# A nanobody against a DUF479 domain-containing protein

A phenylalanine on a loop was the most distinctive residue of this site, surrounded by side chains from the nanobody's framework and all three of its CDR loops. The target was a DUF479 domain-containing protein from Cytophagia. Every structure and binding outcome below came from computation, not experiment.

Target sequence: MNYLAHFYLSFGQKPLIVGNLLGDFVRGRLDHPRNAHYTTPIRQGILLHRHIDSFTDAHPVGLACRQALPSSFGKYRGVVMDMYFDYFLAKHFNDYHAQPLSDFVAEVYQTLESNRSILPADALMLVDSMIKYDWLYHYQFIEGMNRSFQGMSRRFAFLKGIEHAGAELVEKESQYESYFRSFFPDLVSSCEDFLI

Starting nanobody: QLQLVESGGGLVQAGGSMRLSCAASRNHRIDIMGWHRQAPGKQRELVAKIEDGGTDYADSVKGRFTISRDNTKNTVYLQMNSLKVEDTAVYYCAAMNLRMWAEYWGQGTQVTVSS

The two are predicted to dock like this:
Amino acid sequence: MNYLAHFYLSFGQKPLIVGNLLGDFVRGRLDHPRNAHYTTPIRQGILLHRHIDSFTDAHPVGLACRQALPSSFGKYRGVVMDMYFDYFLAKHFNDYHAQPLSDFVAEVYQTLESNRSILPADALMLVDSMIKYDWLYHYQFIEGMNRSFQGMSRRFAFLKGIEHAGAELVEKESQYESYFRSFFPDLVSSCEDFLI
Amino acid sequence: QLQLVESGGGLVQAGGSMRLSCAASRNHRIDIMGWHRQAPGKQRELVAKIEDGGTDYADSVKGRFTISRDNTKNTVYLQMNSLKVEDTAVYYCAAMNLRMWAEYWGQGTQVTVSS
């Protein structure tokens, strides 16, 4: 799952939102002295981030979805699947949350802005871009997905070709939506159990 | 930190062969490894990559270049046969960890093909 799903699966708990963001930037063991400044609730958010990724990687519906993606996407089929699932979450947000997507995204951005002082420099650069260009709100649109895929292709040489993933999504949208609708309830339940 | 150490390269006559190697300095998760090249005045381009799902090559090198990986040494090789003057470039080893969103680059090695 990508940024929108990680923030949704924080269940409105602000330290988990911060920890879910940090999961892409905090390397190694959480008990390492370099990580001593993160509070217990923020560390729980980092562990939740790792749980979401591990559960998604191991889930049979996720495997089936990655196998249905074009083989030309190679190893980054997992990245493509994660983006597609965020697209369906954003597009159908009111099926999963009473709050409108715009209000949810605004609260996430406010939480990240309020916690700038504890974010490492590379996380700050990503958060600044995310907020400036309103990434999470635009995940509901094919145009927003295409901008994200083009950004990945420009940033990472090994992701060249990922800019074509939006066209694949449009062509087979109902098939990929079926994987999401089958997968996401299991992930939600898994995250609720993780936090107990 | 992951470090990539390139070896090989140098001067070779057209029609000749050369082998490049690249060793990763640590035991990290590496999802994709490969080679890019940059000729003077041109943009950097993918030459070859290898991953668990197979190999991929630029059209200009298909049938002449072979990428392989020795997982026991965490090392990738590029065998370059039937070399042409247009293969002259700086060749960069690269590796990608998709889970950590980390892409690592070697310092580059010059390959010069003389006519």
């Amino acid at each position: 799952m990508n940024y929108l799903a990680h923030f949704y699966l924080s269940f409105g708990q602000k330290p988990l939102i911060v920890g879910n963001l940090l999961g892409d930037f905090v390397r190694g063991r959480l008990d390492h002295p370099r990580n001593a400044h993160y509070t217990t609730p923020i560390r729980q958010g980092i562990l939740l981030h790792r749980h979401i990724d591990s559960f998604t990687d191991a889930h049979p519906v996720g495997l089936a979805c990655r196998q249905a993606l074009p083989s030309s996407f190679g190893k980054y089929r997992g990245v493509v699947m994660d983006m597609y699932f965020d697209y369906f979450l954003a597009k159908h947000f009111n099926d999963y949350h009473a709050q409108p997507l715009s209000d949810f995204v605004a609260e996430v951005y406010q939480t990240l802005e309020s916690n700038r002082s504890i974010l490492p420099a590379d996380a700050l650069m990503l958060v600044d871009s995310m907020i400036k260009y309103d990434w999470l709100y635009h995940y509901q649109f094919i145009e927003g997905m295409n901008r994200s895929f083009q950004g990945m292709s420009r940033r990472f040489a090994f992701l060249k070709g990922i800019e074509h993933a939006g066209a694949e999504l449009v062509e087979k949208e109902s098939q990929y939506e079926s994987y999401f609708r089958s997968f996401f309830p299991d992930l939600v339940s898994s995250c609720e159990d993780f936090l107990i | 930190q992951l470090q990539l150490v390139e070896s090989g390269g140098g001067l070779v006559q057209a029609g000749g062969s050369m082998r490049l190697s690249c060793a990763a300095s640590r035991n990290h998760r590496i999802d994709i490894m490969g080679w890019h090249r940059q000729a003077p005045g041109k943009q950097r381009e993918l030459v070859a990559k290898i991953e668990d799902g197979g190999t991929d090559y630029a059209d200009s090198v298909k049938g002449r270049f072979t990428i392989s990986r020795d997982n026991t040494k965490n090392t990738v090789y590029l065998q370059m046969n039937s070399l042409k003057v247009e293969d002259t470039a700086v060749y960069y080893c690269a590796a990608m960890n998709l889970r950590m969103w980390a892409e690592y680059w070697g310092q580059g090695t010059q390959v010069t093909v003389s006519s």

Numbering runs sequentially along each chain, not by an antibody scheme. The phenylalanine was target F158, flanked by F156, A157 and L159. Other target loops carried K75, Y76 and R27, while helices supplied D24, D57 and V79. Each variant was one mutation of the running best, initially the starting nanobody.

## 1. E103M

Binder E103, in CDR3, lay against target F156, A157 and F158 and hydrogen-bonded to the backbone of the latter two. With methionine there, the variant was predicted to bind far more weakly, and it could not be placed reliably on the target. A carboxylate readily accepts hydrogen bonds from backbone NH groups, whereas a thioether does so poorly, so the mutation probably removed an anchor.

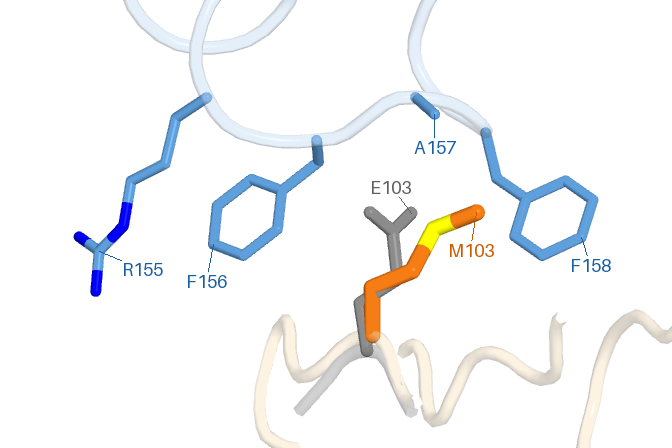
E103M laid onto the earlier design's pose, with the old side chain gray, the new one orange, and target R155, F156, A157 and F158 blue. In every panel, a dashed line is a polar contact in that particular model; some don't hold up in repeat predictions, and the text doesn't count them.

## 2. I32Y

Tyrosine replaced binder I32, a CDR1 residue touching both target K75 and F158. The result was a large predicted loss. No dependable arrangement of the complex emerged, perhaps because the long aromatic side chain did not fit the space that isoleucine had filled.

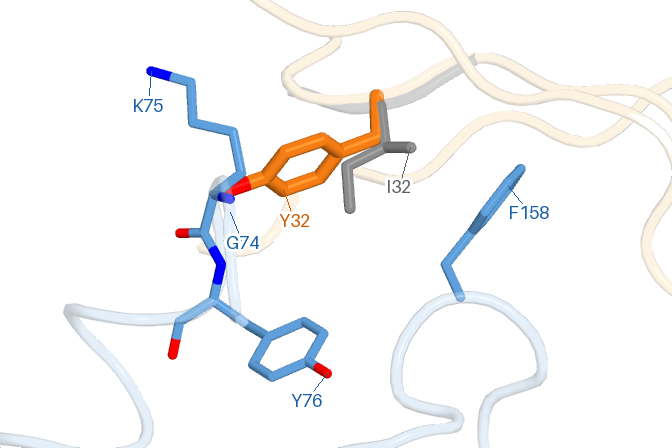
I32Y superimposed on the earlier pose, beside target G74, K75, Y76 and F158.

## 3. A94Y

At the start of CDR3, the methyl group of binder A94 met target F158. The tyrosine variant was inferior by the score, leaving the starting design as the running best. Its position on the target was uncertain. An alanine already in contact may leave little room for a ring, so crowding was a plausible cause.

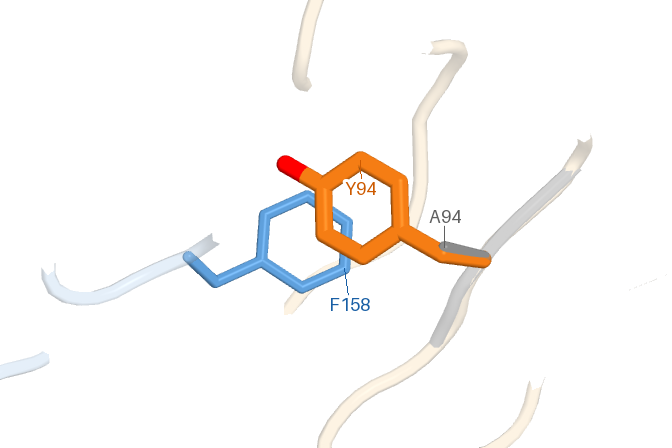
A94Y overlaid on the earlier pose, next to target F158.

## 4. H28E

Binder H28, in CDR1, had no consistent contact with the target and was changed to glutamate. This variant was predicted to bind more tightly and became the running best, so H28E was carried forward. E28 formed a salt bridge with target R27, and binder M100 gained contact with target D24. The likely benefit came from giving the positively charged arginine a negative partner, which a mostly neutral histidine could not be.

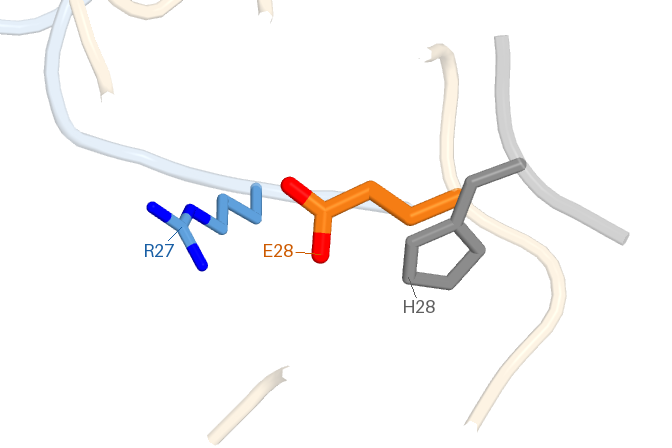
H28E shown with target R27.

## 5. M100I

In the running best, binder M100 of CDR3 rested on target D24, F25 and R27. Isoleucine in its place was predicted to bind worse. It kept target D24 and R27 but lost F25, while binder W101 picked up target L159. The shorter, branched side chain may have lacked the reach and flexibility of methionine.

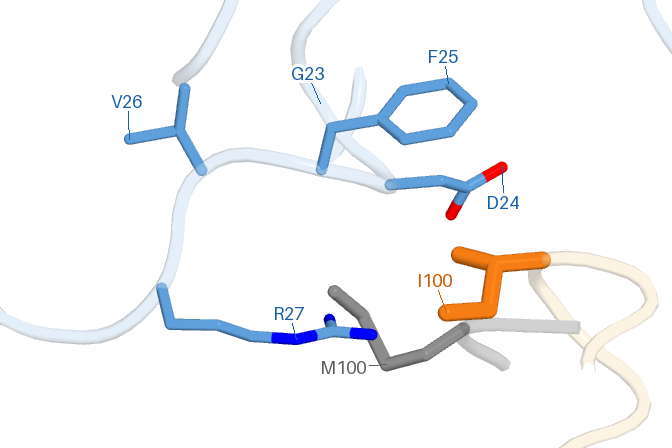
M100I beside the target stretch from G23 to R27.

## 6. L98P

Binder L98, a CDR3 residue in contact with target K75, became proline. By the score, the variant was far inferior. The modelling settled on no trustworthy binding mode. Proline restricts the backbone and removes its NH group, so it may have distorted CDR3 as well as taking away the leucine's packing.

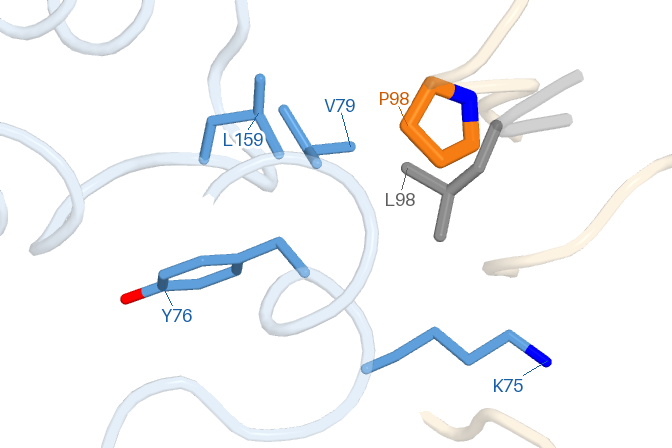
L98P with target K75, Y76, V79 and L159.

## 7. K49L

Binder K49, in CDR2, leaned against target F158 and was exchanged for leucine. A predicted loss followed. L49 still touched target F158, and binder M96 gained target L159, but binder D31 lost its contact with target K75. Lysine's long hydrocarbon stem can itself pack well against a ring, and the branched replacement may have shifted the neighbouring contacts.

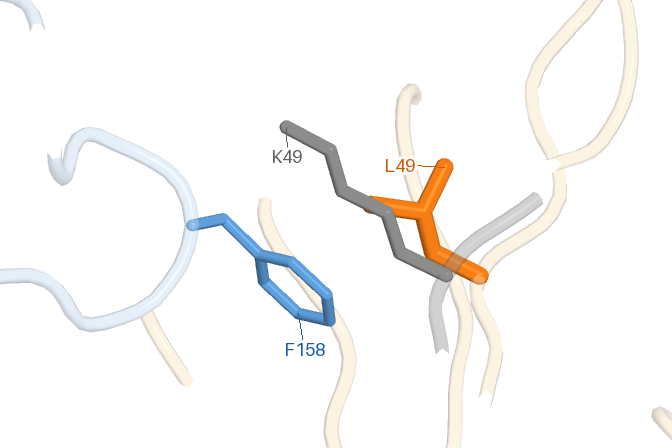
K49L next to target F158.

## 8. D31S

Serine was substituted for binder D31, which sat in CDR1 against target K75. The variant was predicted to bind much worse. S31 still touched that lysine, so the contacts alone did not explain the result. Losing a negative charge near the lysine was one possible cause, although D31 had shown no salt bridge.

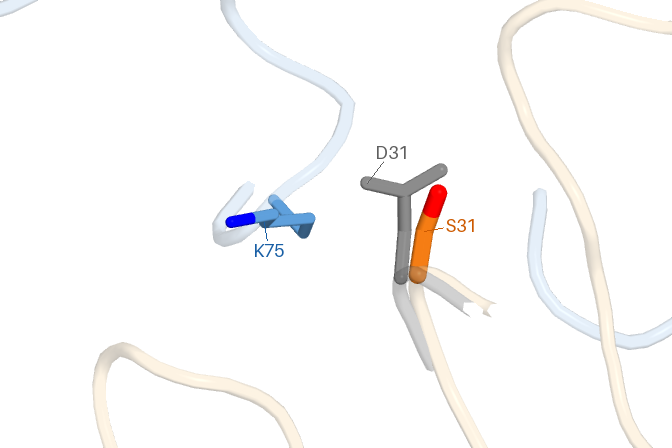
D31S alongside target K75.

## 9. M96L

Binder M96, in CDR3, contacted the rings of target F156 and F158. Its leucine variant was predicted to bind more weakly. L96 kept both and added target L159, and binder L46 reached target F158. However, binder R99 lost its salt bridge to target D57, and binder E103 no longer packed against target F158. Fitting a branched side chain here may have displaced other parts of CDR3, costing more than the new contacts returned.

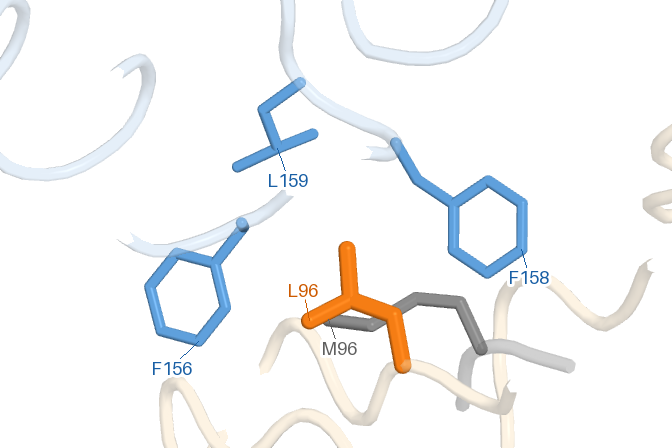
M96L among target F156, F158 and L159.

## 10. D31G

Binder D31, the CDR1 neighbour of target K75, was next changed to glycine. The predicted loss was large, and no reliable docking was found. Glycine could have loosened the loop, but serine had also fared badly, so the simpler inference was that the aspartate's carboxylate mattered.

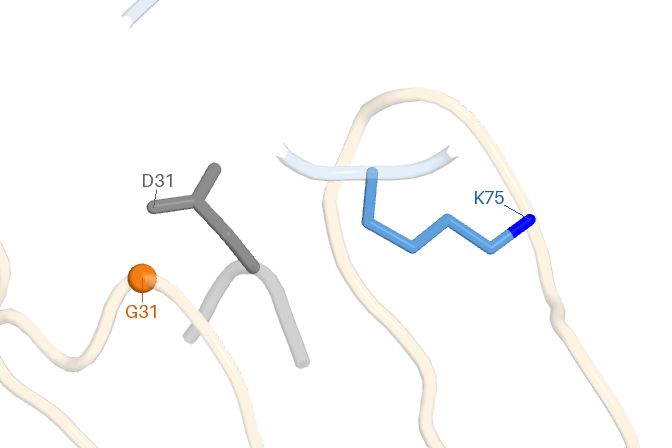
D31G shown with target K75.

## 11. A95P

Proline replaced binder A95, a CDR3 residue that only grazed target F158. This variant was far inferior by the score, and the H28E design remained the running best. The placement of the nanobody became uncertain. Since the alanine had made so little contact, the likelier cause was a disturbed backbone at the base of CDR3.

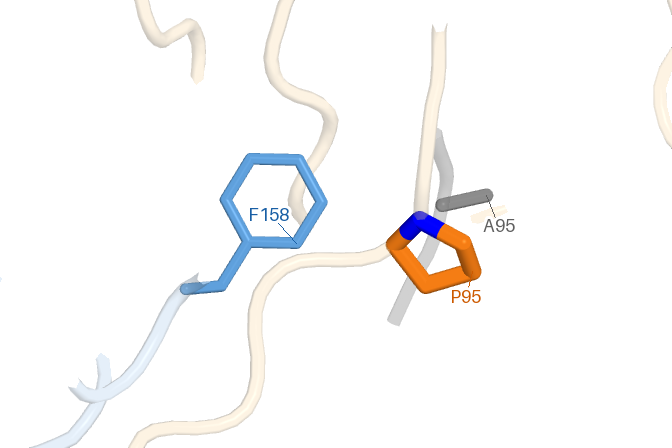
A95P laid onto the earlier pose, near target F158.

## 12. W101L

Binder W101, in CDR3, spread across target D24, V79, M152 and F156. With leucine there, the nanobody was predicted to bind far more tightly, and W101L joined H28E in the running best.

L101 retained only target V79 and F156. Elsewhere, binder M96 gained target L159, and binder L98 gained target Y76 and V79. The bulky indole may have held the loop away from this hydrophobic surface, with the smaller leucine letting its neighbours settle closer. A residue's own contacts were thus an incomplete guide to its value.

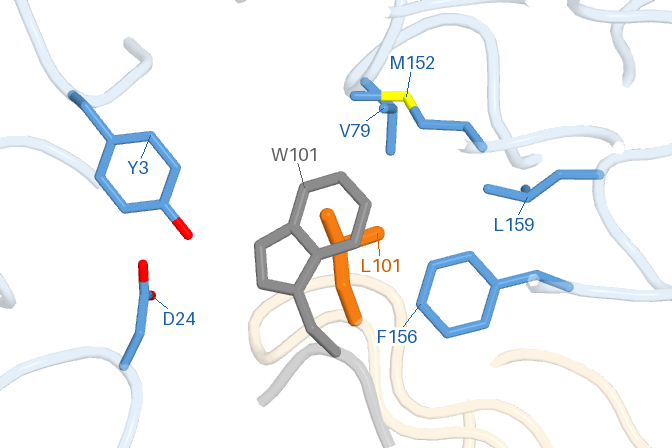
W101L with target Y3, D24, V79, M152, F156 and L159.

## 13. M96F

Binder M96 of CDR3, now touching target F156, F158 and L159, was mutated to phenylalanine. Much weaker binding was predicted. F96 touched the same residues, so the contacts offered no explanation. Taken with M96L, the result suggested that flexible, unbranched methionine fitted this space in a way that neither a branch nor a rigid ring could.

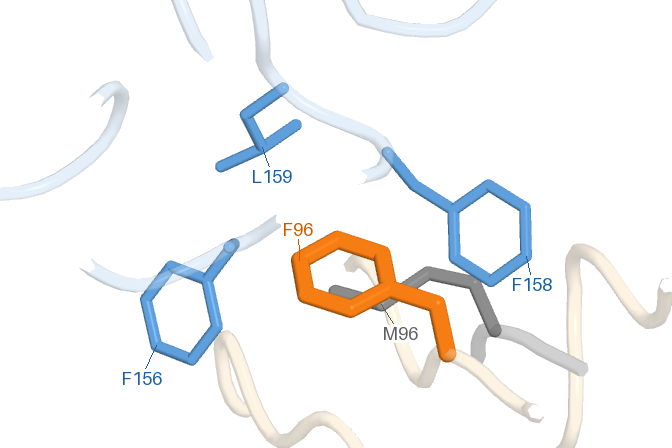
M96F beside target F156, F158 and L159.

## 14. G53T

Binder G53, in CDR2, made no lasting contact with the target and was replaced by threonine. Predicted binding was essentially unchanged, and the mutation was not carried forward. T53 did not engage the target either, which probably explained the tolerance.

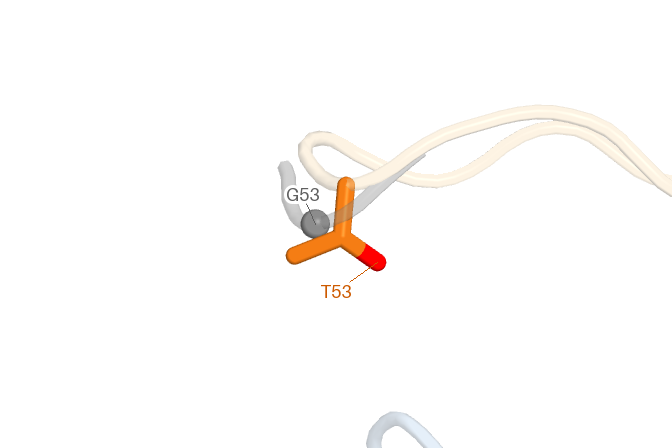
G53T, with no target residue close enough to be drawn.

## 15. E103T

Threonine took the place of binder E103 in CDR3, which still contacted target F156, A157 and F158 and hydrogen-bonded to that loop's backbone. The variant was predicted to bind far worse. It had no convincing position on the target. Threonine is polar but short, and methionine had been long but nonpolar, so the position appeared to need both the reach and the carboxylate of glutamate.

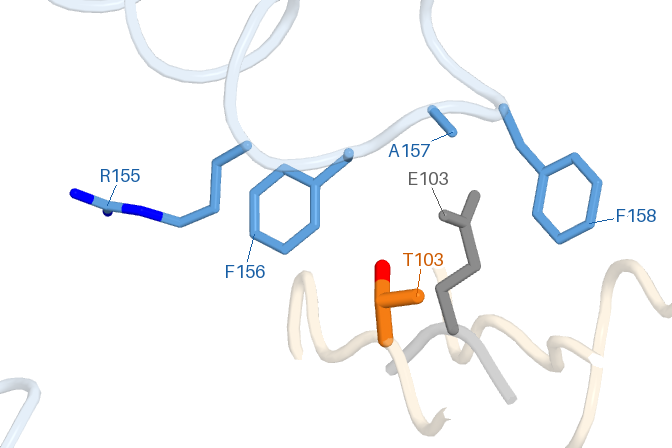
E103T with target R155, F156, A157 and F158.

## 16. M100T

Binder M100, lying across target D24, F25 and R27 from CDR3, was changed to threonine. The outcome was a predicted loss. Of those target residues, T100 reached only D24. Like isoleucine, threonine is short and branches close to the backbone, and both lost target F25, which supported the inference that length mattered here.

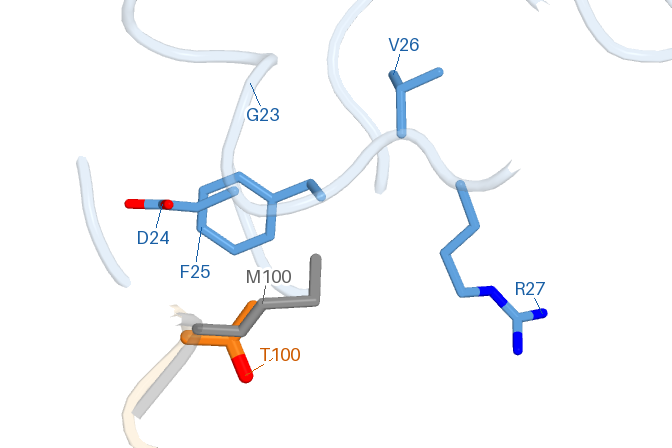
M100T next to target G23, D24, F25, V26 and R27.

## 17. L98Y

Binder L98 of CDR3, nestled against target K75, Y76 and V79, became tyrosine. The variant was inferior to the running best by the score. Y98 kept all those partners and added target L159, so lost contacts did not account for the outcome. The larger ring or its polar hydroxyl may have suited this patch less well than leucine.

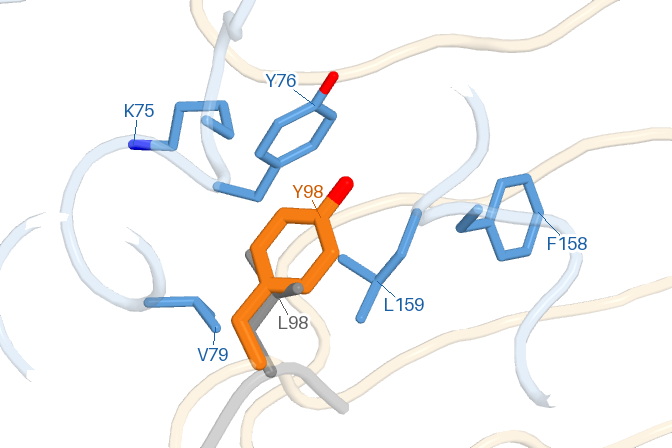
L98Y among target K75, Y76, V79, F158 and L159.

## The final design and what the target wanted

The overall best design carried H28E and W101L. It was predicted to bind far more tightly than the starting nanobody, and its interface was modelled with confidence.

Final nanobody: QLQLVESGGGLVQAGGSMRLSCAASRNERIDIMGWHRQAPGKQRELVAKIEDGGTDYADSVKGRFTISRDNTKNTVYLQMNSLKVEDTAVYYCAAMNLRMLAEYWGQGTQVTVSS

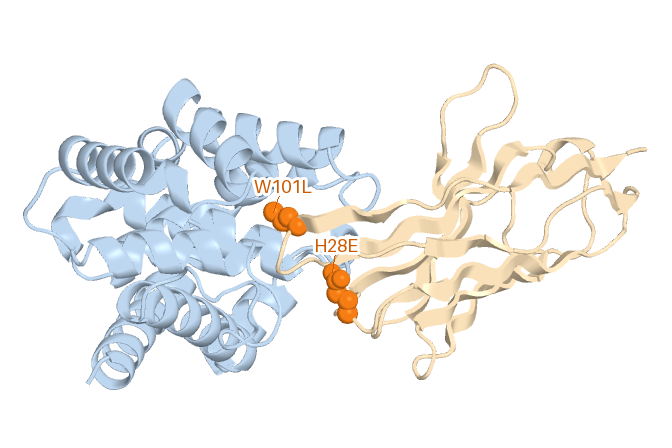
The whole final complex, with the target pale blue, the binder pale orange, and the side chains changed by H28E and W101L as orange spheres.

The predictions favored a binder that enclosed target F158 while holding the backbone of its loop. Binder I32, H36, K49, A94 and M96 surrounded that residue, and E103 supplied the backbone hydrogen bonds. Among the side chains compared, the preferences were glutamate at binder position 103, flexible methionine at 96, lysine at 49, and isoleucine and alanine over tyrosine at 32 and 94.

Around target Y76, V79 and F156, the predictions favored medium-sized aliphatic side chains, namely binder L98 and L101. The target patch of D24, F25 and R27 was best served by the long, unbranched binder M100. Acidic residues were preferred near the target's positive charges, with binder E28 at target R27 and binder D31 at target K75. Salt bridges from binder D52 to target K75 and from binder R99 to target D57 also featured in the final model, though neither binder position was mutated.

The predictions argued against proline at binder positions 95 and 98, aromatic bulk at 32, 94, 96, 98 and 101, shorter branched replacements for M96 and M100, and removal of the carboxylates at 31 and 103. Overall, they favored complementary charge and a close fit over side chains that merely touched more of the target.